# Reshaping a minibinder against a MarR family regulator

The target was a MarR family transcriptional regulator from Acidobacteriaceae, a DNA-binding protein, and the sequence used may represent one domain of it. The site lay on two helical stretches, distant in sequence, that mix nonpolar and charged side chains.

Target sequence: MAVLTKKQKTVHAKPERLAELAEFRFRLRRFLGFSETAAEAAGISAQQYQLLQVVAAVPEGSECSISYLAQRMLLRHNSAVELVDRAERSGLVRRVADVADHRRSLVEVTEQGNRVLTTLVEAHLAEIETEGPELLHALQQLISGRQSGKRNGTR

Starting binder, 66 residues: DDNRVFEDGERQYRRFMSAVENGKLDDEELREFRKSFVLGLLRKAKAKGENPELASKYIREVEAVQ

The two are predicted to dock like this:
Amino acid sequence: MAVLTKKQKTVHAKPERLAELAEFRFRLRRFLGFSETAAEAAGISAQQYQLLQVVAAVPEGSECSISYLAQRMLLRHNSAVELVDRAERSGLVRRVADVADHRRSLVEVTEQGNRVLTTLVEAHLAEIETEGPELLHALQQLISGRQSGKRNGTR
Amino acid sequence: DDNRVFEDGERQYRRFMSAVENGKLDDEELREFRKSFVLGLLRKAKAKGENPELASKYIREVEAVQ
Repeated sequence: MAVLTKKQKTVHAKPERLAELAEFRFRLRRFLGFSETAAEAAGISAQQYQLLQVVAAVPEGSECSISYLAQRMLLRHNSAVELVDRAERSGLVRRVADVADHRRSLVEVTEQGNRVLTTLVEAHLAEIETEGPELLHALQQLISGRQSGKRNGTR
Repeated sequence: DDNRVFEDGERQYRRFMSAVENGKLDDEELREFRKSFVLGLLRKAKAKGENPELASKYIREVEAVQ
């Protein structure tokens, strides 16, 4: 004799929607956890890896100033300055003078920074080949979620 | 995930060995950096007890790459 649970639904959400959100968060966290582990193995922080990506991916016709970096990385300006300082001390980037505006410096990836970046980009792309489909599927389930709510209706 | 770090390391081991075999790591400094990176992942997996015998086998194979 199973006691029908008197446990109130504390969230008032369909169990399927909760499970879909949890799965998406798990897949996202797995990817970010991989990124942290890979950066550590490469001898840098995950945030330094993100900096290298942003500097290297500056669009043609744009300049990689500290303000640009802060915007792209969602950092306060002072935090971007500190991050660039640490990355420069580690030999990953360098500041160069902006000839068009002498009141600011631009940031470039060094040869050492490029070796680190190339390795980590390849590692992340490999991770995406393997784990990316599961992350994509989890997100797609949430976006089309009204169909997910019907899977268990008849039995 | 019980074997997460080992799975990461095994994936990178396979890509490293393939890249070496296909001549895609001719730059000695890049090759040595990638070698150290893969060893770092495999050694971390071994230290955590994640598939330590297979991790050790992969470590020896990577170490042998010139």

All structures and effects on binding described here came from computational prediction, not laboratory measurement. Each variant was built on and compared with the working design, the best obtained up to that point. Residues belong to the binder unless assigned to the target.

## Variant 1

The substitution Gln12→Lys added a positive charge to helix 1. The starting binder had no reliably modelled position on the target, so Gln12 had no known partners. The predicted effect was negative. The variant's placement was also uncertain, leaving no contacts to explain why.

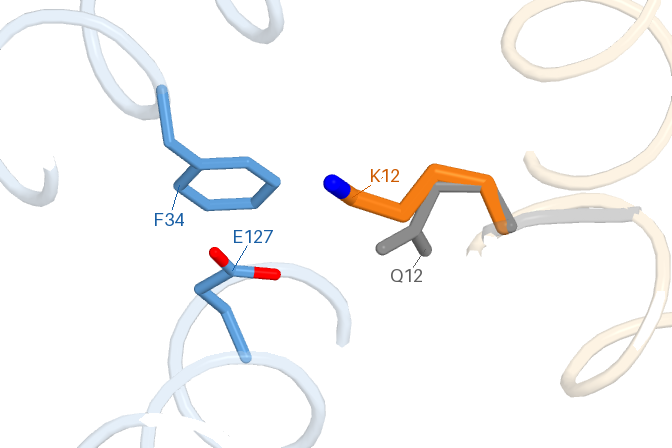
Gln12→Lys near target Phe34 and Glu127, with the old binder overlaid on the new pose (old side chain gray, new orange, target residues blue). The close-ups each come from a single predicted structure, whose polar contacts are dashed; the text goes by what most predictions agree on, which may be fewer bonds.

## Variant 2

Asp8→Lys/Arg11→Thr/Glu29→Trp/Arg34→Met altered charged residues in helices 1 and 2, none with established contacts. The set was predicted to destabilize the complex. No dependable binding arrangement emerged, and the starting design was kept.

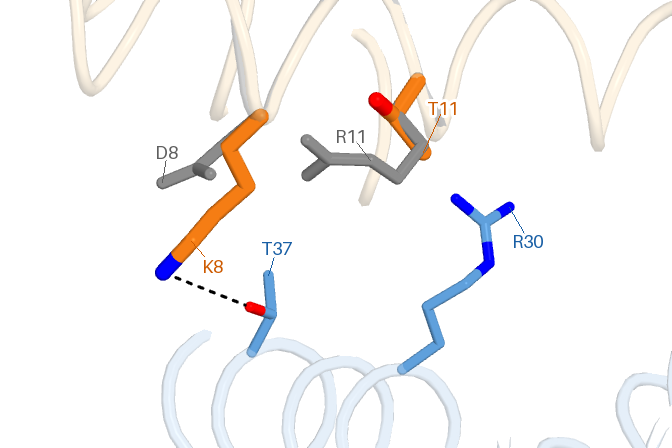
Arg11→Thr and Asp8→Lys near target Arg30 and Thr37, with the old binder overlaid on the new pose.

## Variant 3

Lys44→Ile replaced a flexible, charged residue of helix 2, whose partners were likewise unknown. The predicted effect was strongly positive, and this became the working design. The binder now took up a defined position, with Ile44 against target Thr37, Glu40 and Ala41. A compact hydrocarbon probably suited the threonine and alanine methyl groups better than lysine, whose charge is costly to bury.

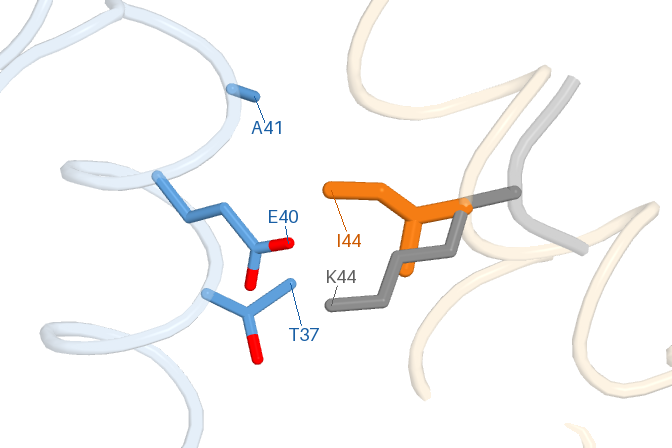
Lys44→Ile with target Thr37, Glu40 and Ala41.

## Variant 4

Arg11→Ala/Glu29→Ala shortened two charged side chains. Arg11 had formed a salt bridge with target Glu127 and a hydrogen bond to target Thr130, while Glu29 had paired with target Arg115. The change was predicted to stabilize the complex, and both alanines were carried forward.

Ala11 had no persistent partner, Ala29 still lay against target Arg115, and Arg34 gained a hydrogen bond to target Thr119. The lost salt bridges may have been worth little, as is common where water competes for the charges.

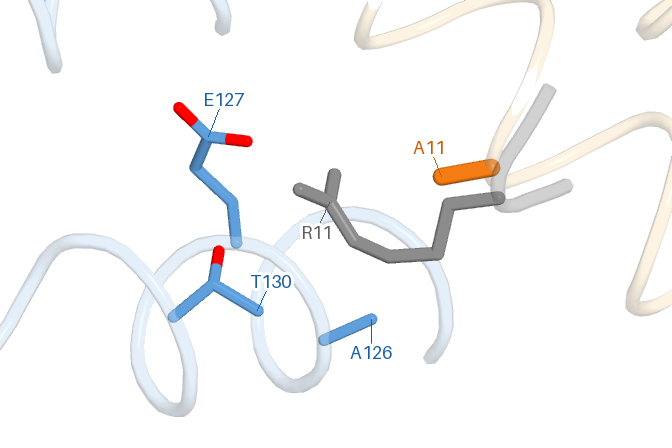
Arg11→Ala with target Ala126, Glu127 and Thr130.

## Variant 5

Asp8→Pro changed a helix 1 residue that rested on target Phe34 and sat near the like charge of target Glu127. The predicted effect was strongly negative, and the binder could no longer be placed reliably. Proline can strain a helix, but the contacts did not reveal whether that mattered here.

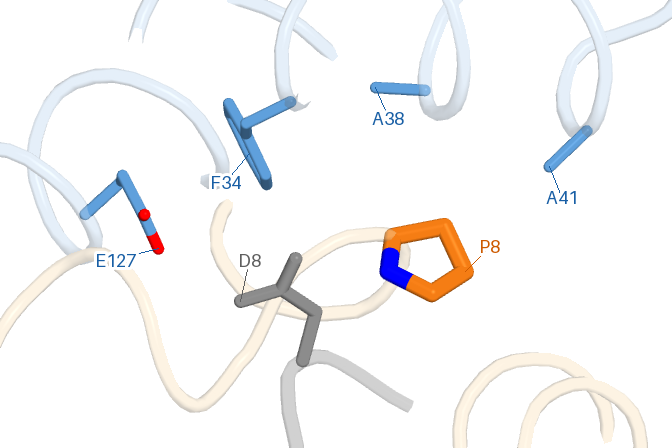
Asp8→Pro, overlaid on the earlier pose, with target Phe34, Ala38, Ala41 and Glu127.

## Variant 6

Arg4→Tyr/Arg34→Ser replaced two arginines. Arg4, in a loop, had bridged to target Glu127 and Glu131 despite lying against target Arg30. Arg34 had bonded to target Thr119 and paired with target Glu122. The variant was predicted to destabilize the complex greatly, and it lacked a defined pose. Losing positive charge opposite these glutamates was a plausible cause, though neither substitution could be singled out.

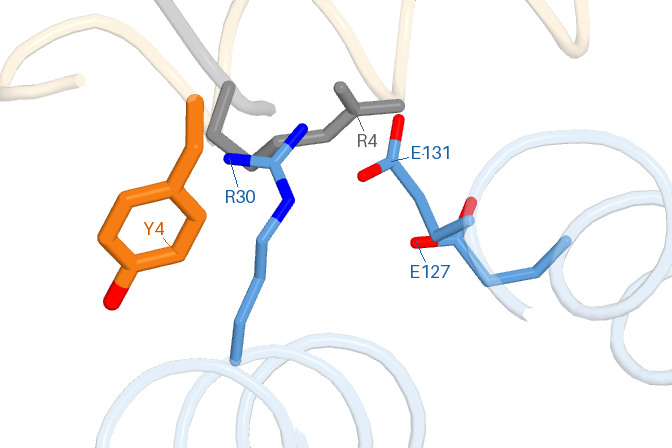
Arg4→Tyr with target Arg30, Glu127 and Glu131.

## Variant 7

In Glu7→Gly/Leu30→Ala, the glutamate had only grazed target Arg30, whereas the leucine had leaned on target Arg115. The predicted effect was strongly negative, with no trustworthy placement. Glycine may have loosened helix 1, or alanine may have been too short to cover the hydrocarbon stem of the target's arginine.

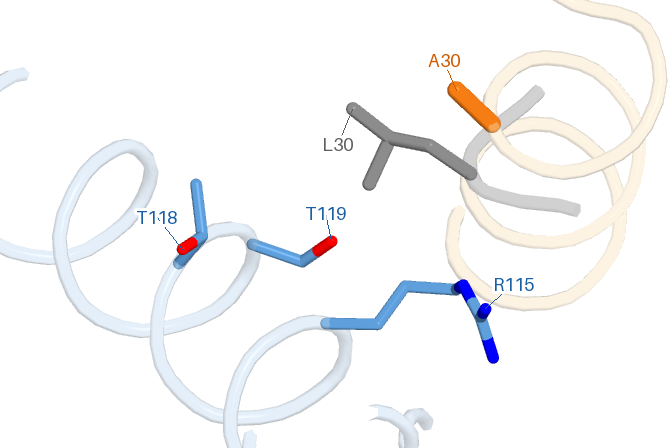
Leu30→Ala with target Arg115, Thr118 and Thr119.

## Variant 8

Ile44→Leu exchanged isomers at the position touching target Thr37, Glu40 and Ala41. This was predicted to destabilize the complex substantially. Leu44 only brushed target Thr37 and Glu40 and no longer met target Ala41, while Arg34 lost its hydrogen bond. Isoleucine branches closer to the backbone, which probably put its bulk where this surface needed it. Hydrophobicity alone was evidently insufficient.

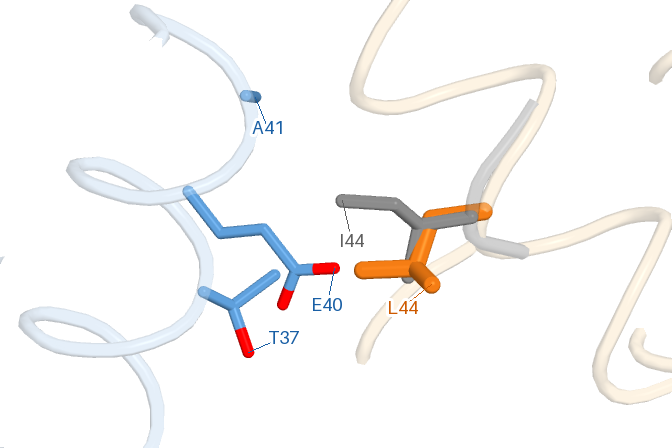
Ile44→Leu with target Thr37, Glu40 and Ala41.

## Variant 9

Arg15→Lys/Leu30→Arg/Phe33→Leu/Arg34→Ile involved both helices. Arg15 had touched target Ala126, Leu30 target Arg115, and Arg34 target Thr119 and Glu122. Phe33 had spanned target Ala42, Arg115, Val116 and Thr119. The predicted effect was strongly negative, and the pose became uncertain. Repulsion between the new arginine and target Arg115 was one possible contributor.

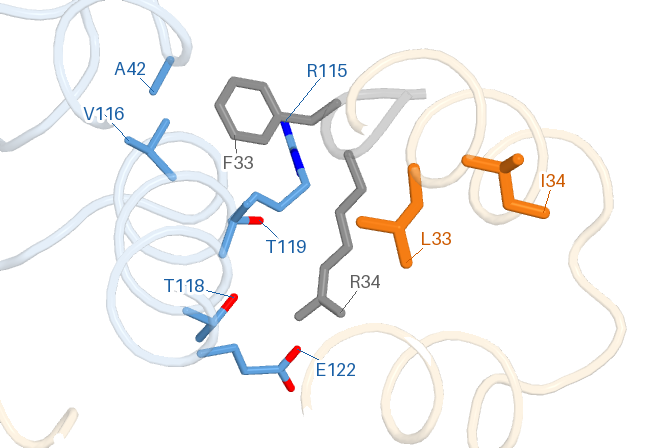
Arg34→Ile and Phe33→Leu, overlaid on the earlier pose, with target Ala42, Arg115, Val116, Thr118, Thr119 and Glu122.

## Variant 10

Ala11→Arg restored the original residue where alanine had no lasting contact. The predicted effect was essentially neutral, so alanine stayed. Arg11 regained its bonds to target Glu127 and Thr130, while Arg34 lost its hydrogen bond to target Thr119. Because position 11 made so little difference, the gain in variant 4 probably came from Glu29→Ala.

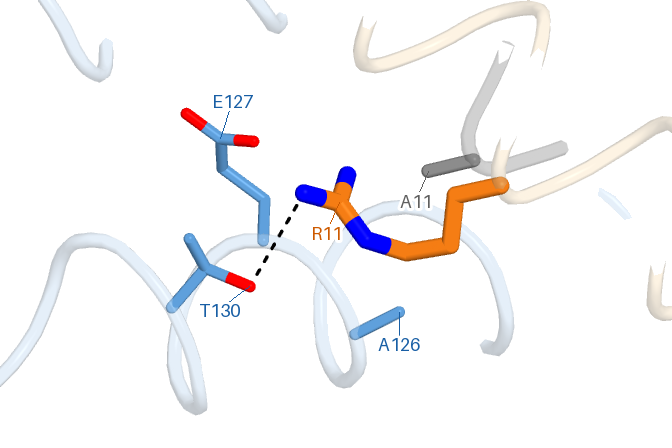
Ala11→Arg with target Ala126, Glu127 and Thr130.

## Variant 11

Arg4→Lys/Asp8→Asn/Arg15→Ala/Arg34→Tyr changed the arginines facing target Glu127 and Glu131, Ala126, and Thr119 and Glu122, respectively, plus the aspartate on target Phe34. A large destabilization of the complex was predicted, and no reliable pose remained. Any relief from neutralizing Asp8 may have been outweighed by the lost arginine contacts.

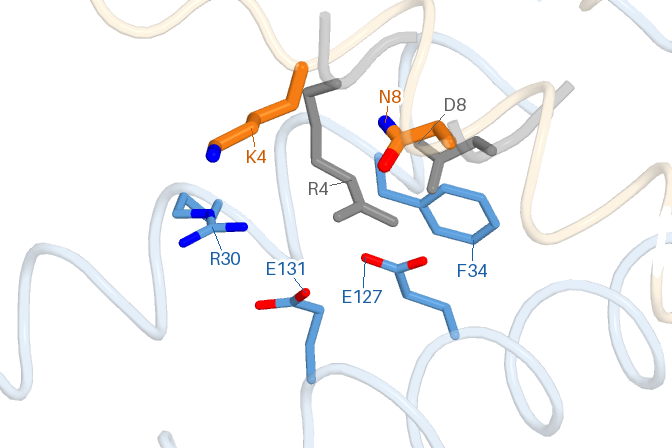
Arg4→Lys and Asp8→Asn with target Arg30, Phe34, Glu127 and Glu131.

## Variant 12

Glu7→Arg/Arg14→Lys/Arg15→Phe/Arg34→Asn combined peripheral and interface changes. Glu7 had skimmed target Arg30 and Arg14 had no regular partner, while Arg15 met target Ala126 and Arg34 met target Thr119 and Glu122. The predicted effect was strongly negative, leaving the binder's position unresolved. The replacement of Arg15 and Arg34, shared with variants 9 and 11, was a reasonable but unproven suspect.

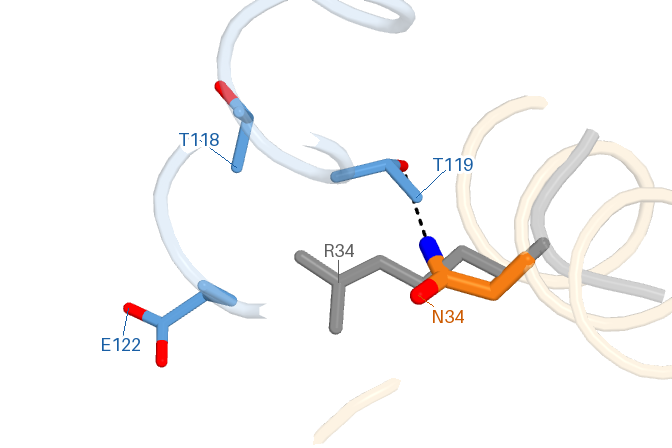
Arg34→Asn with target Thr118, Thr119 and Glu122.

## Variant 13

Asp8→Pro/Ala11→Arg/Glu28→Pro/Arg43→Asn joined two previously tested substitutions with two in helix 2. Only Asp8 had steady contacts, lying on target Phe34 and near target Glu127. The combination was predicted to stabilize the complex and became the working design.

Pro8 rested on target Phe34 without aspartate's charge conflict, and Arg11 paired with target Glu127, although Glu7 now approached the like charge of target Glu131. Pro28 and Asn43 had no steady target contact. Since Asp8→Pro alone had been strongly unfavorable and Ala11→Arg neutral, the gain apparently depended on context, and no single substitution could be credited.

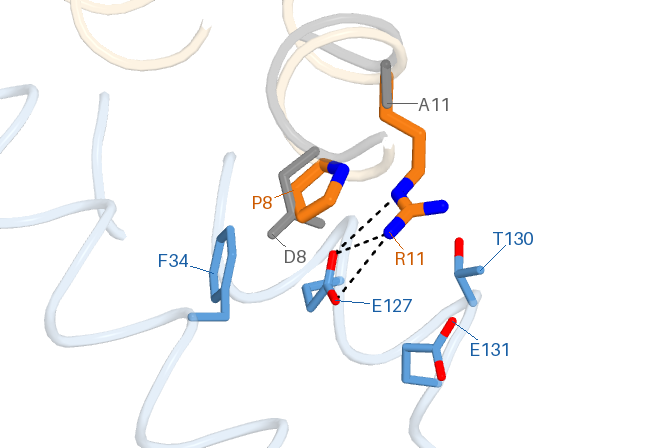
Asp8→Pro and Ala11→Arg with target Phe34, Glu127, Thr130 and Glu131.

## Variant 14

Phe33→Val shrank the helix 2 residue spanning target Ala42, Arg115, Val116 and Thr119. The predicted effect was about neutral, and phenylalanine was retained. Val33 reached only target Arg115 and Val116, and the Arg34 hydrogen bond disappeared. Neither that bond nor the ring's full reach appeared essential.

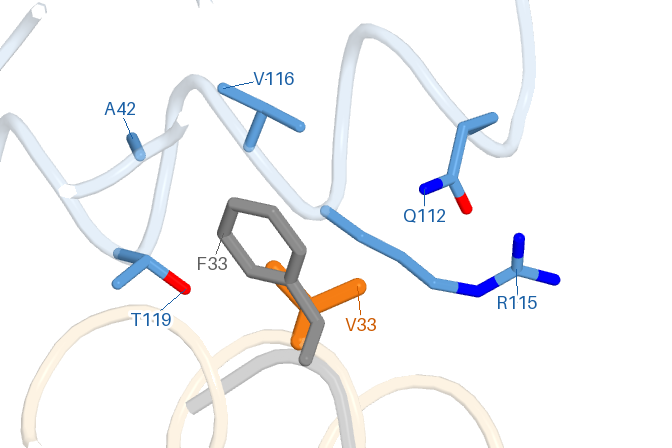
Phe33→Val with target Ala42, Gln112, Arg115, Val116 and Thr119.

## Variant 15

Leu30→Ile moved the branch point of the side chain resting on target Arg115. The complex was predicted to be destabilized. Ile30 kept that contact, but Arg34 lost its hydrogen bond. As variants 10 and 14 had tolerated the same loss, the contacts explained little. Isoleucine's shape or lower helix propensity may have been responsible.

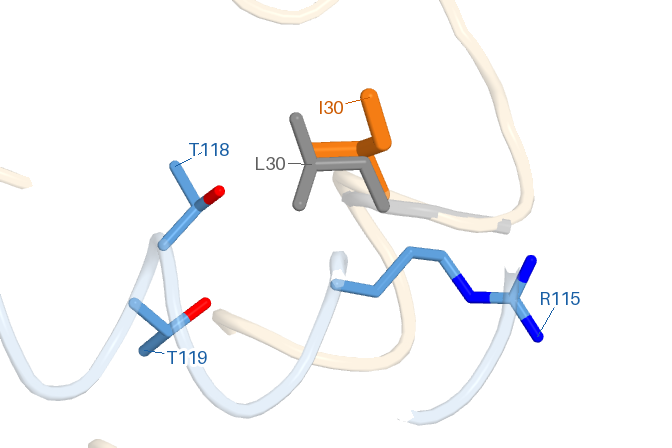
Leu30→Ile with target Arg115, Thr118 and Thr119.

## Variant 16

Glu7→Asn/Leu30→Tyr/Gly40→Met/Leu41→His neutralized the charge near target Glu131 and altered helix 2. There, Leu30 had met target Arg115, Gly40 had grazed target Ala41, and Leu41 had covered target Thr37 and Ala41. The predicted effect was strongly negative, and no dependable pose was found. Added bulk and polarity may have disrupted close nonpolar packing.

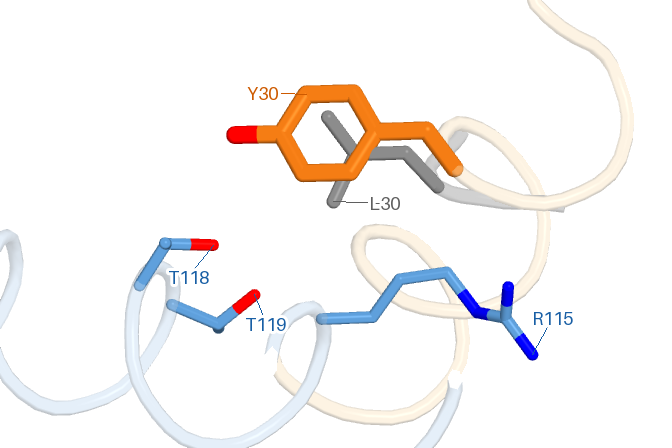
Leu30→Tyr, overlaid on the earlier pose, with target Arg115, Thr118 and Thr119.

## Variant 17

Pro8→Tyr/Gln12→Leu/Ala29→Leu/Leu30→Met changed residues touching target Phe34, Ala123 and, for the last two, Arg115. The set was predicted to destabilize the complex severely. Tyr8 and Leu29 kept their partners, Met30 additionally reached target Thr118, and the repulsion at Glu7 vanished, but Leu12 lost target Ala123. These modest shifts did not readily account for so large a penalty.

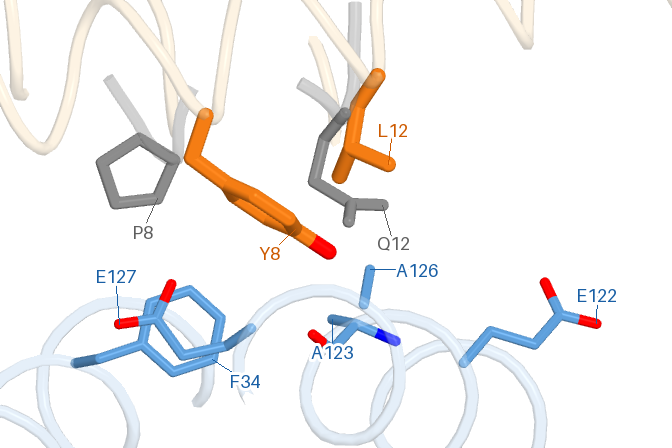
Pro8→Tyr and Gln12→Leu with target Phe34, Glu122, Ala123, Ala126 and Glu127.

## Variant 18

Pro8→Trp/Gln12→Val/Arg34→Gln/Phe37→Met replaced the partners of target Phe34, Ala123 and Thr119, along with a central aromatic residue. Phe37 had nestled among target Ala38, Ala41, Ala42, Thr119, Leu120 and Ala123. The predicted effect was strongly negative, and the binder lost its defined placement. Flexible methionine may have filled that space poorly, although the other substitutions could also have contributed.

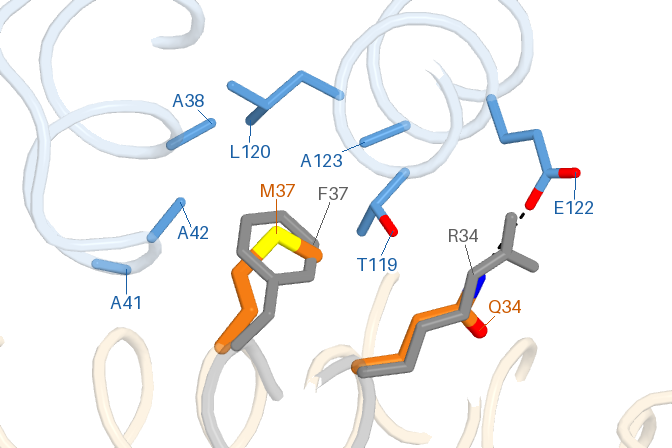
Phe37→Met and Arg34→Gln with target Ala38, Ala41, Ala42, Thr119, Leu120, Glu122 and Ala123.

## The final design

Variant 13 was the best overall, with a confidently modelled interface and a strongly positive predicted effect relative to the start. It carried Asp8→Pro/Glu28→Pro/Glu29→Ala/Arg43→Asn/Lys44→Ile, with position 11 returned to arginine.

Final sequence: DDNRVFEPGERQYRRFMSAVENGKLDDPALREFRKSFVLGLLNIAKAKGENPELASKYIREVEAVQ

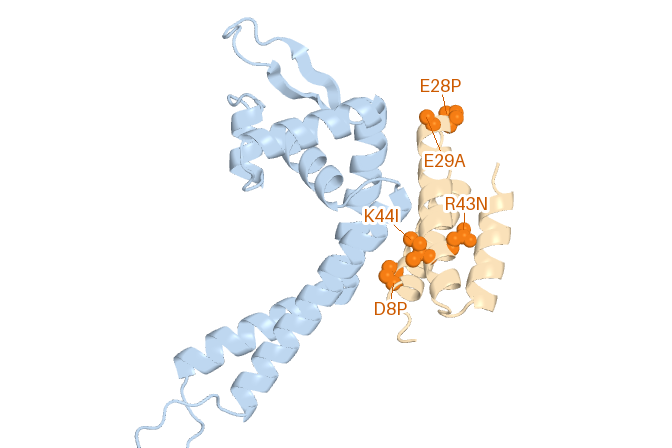
The final complex, with the target pale blue, the binder pale orange and side chains differing from the start as orange spheres.

## What the target wanted from a binder

The predictions favored a nonpolar face on helix 2, fitted to the target's alanine-rich surface. The clearest preference was for isoleucine at position 44, over both lysine and leucine. Phe37 and Leu41 continued that face, although neither was tested alone. Beside target Arg115, the predictions favored leucine at position 30 and apparently alanine over glutamate at 29, while position 33 accepted phenylalanine or valine.

Along helix 1, Val5, Pro8, Gln12 and Arg15 met target Thr37, Phe34, Ala123 and Ala126, respectively. Proline was favored only with its accompanying substitutions, and position 11 tolerated alanine or arginine. Arg4, Gln12, Arg15 and Arg34 seemed worth keeping, since every variant replacing them fared worse, though only Gln12 was changed in isolation.

The predictions argued against exchanging leucine and isoleucine at positions 30 and 44, and more tentatively against bulky or polar replacements at 40 and 41. Overall, they rewarded a close fit of side-chain shape more consistently than an added salt bridge.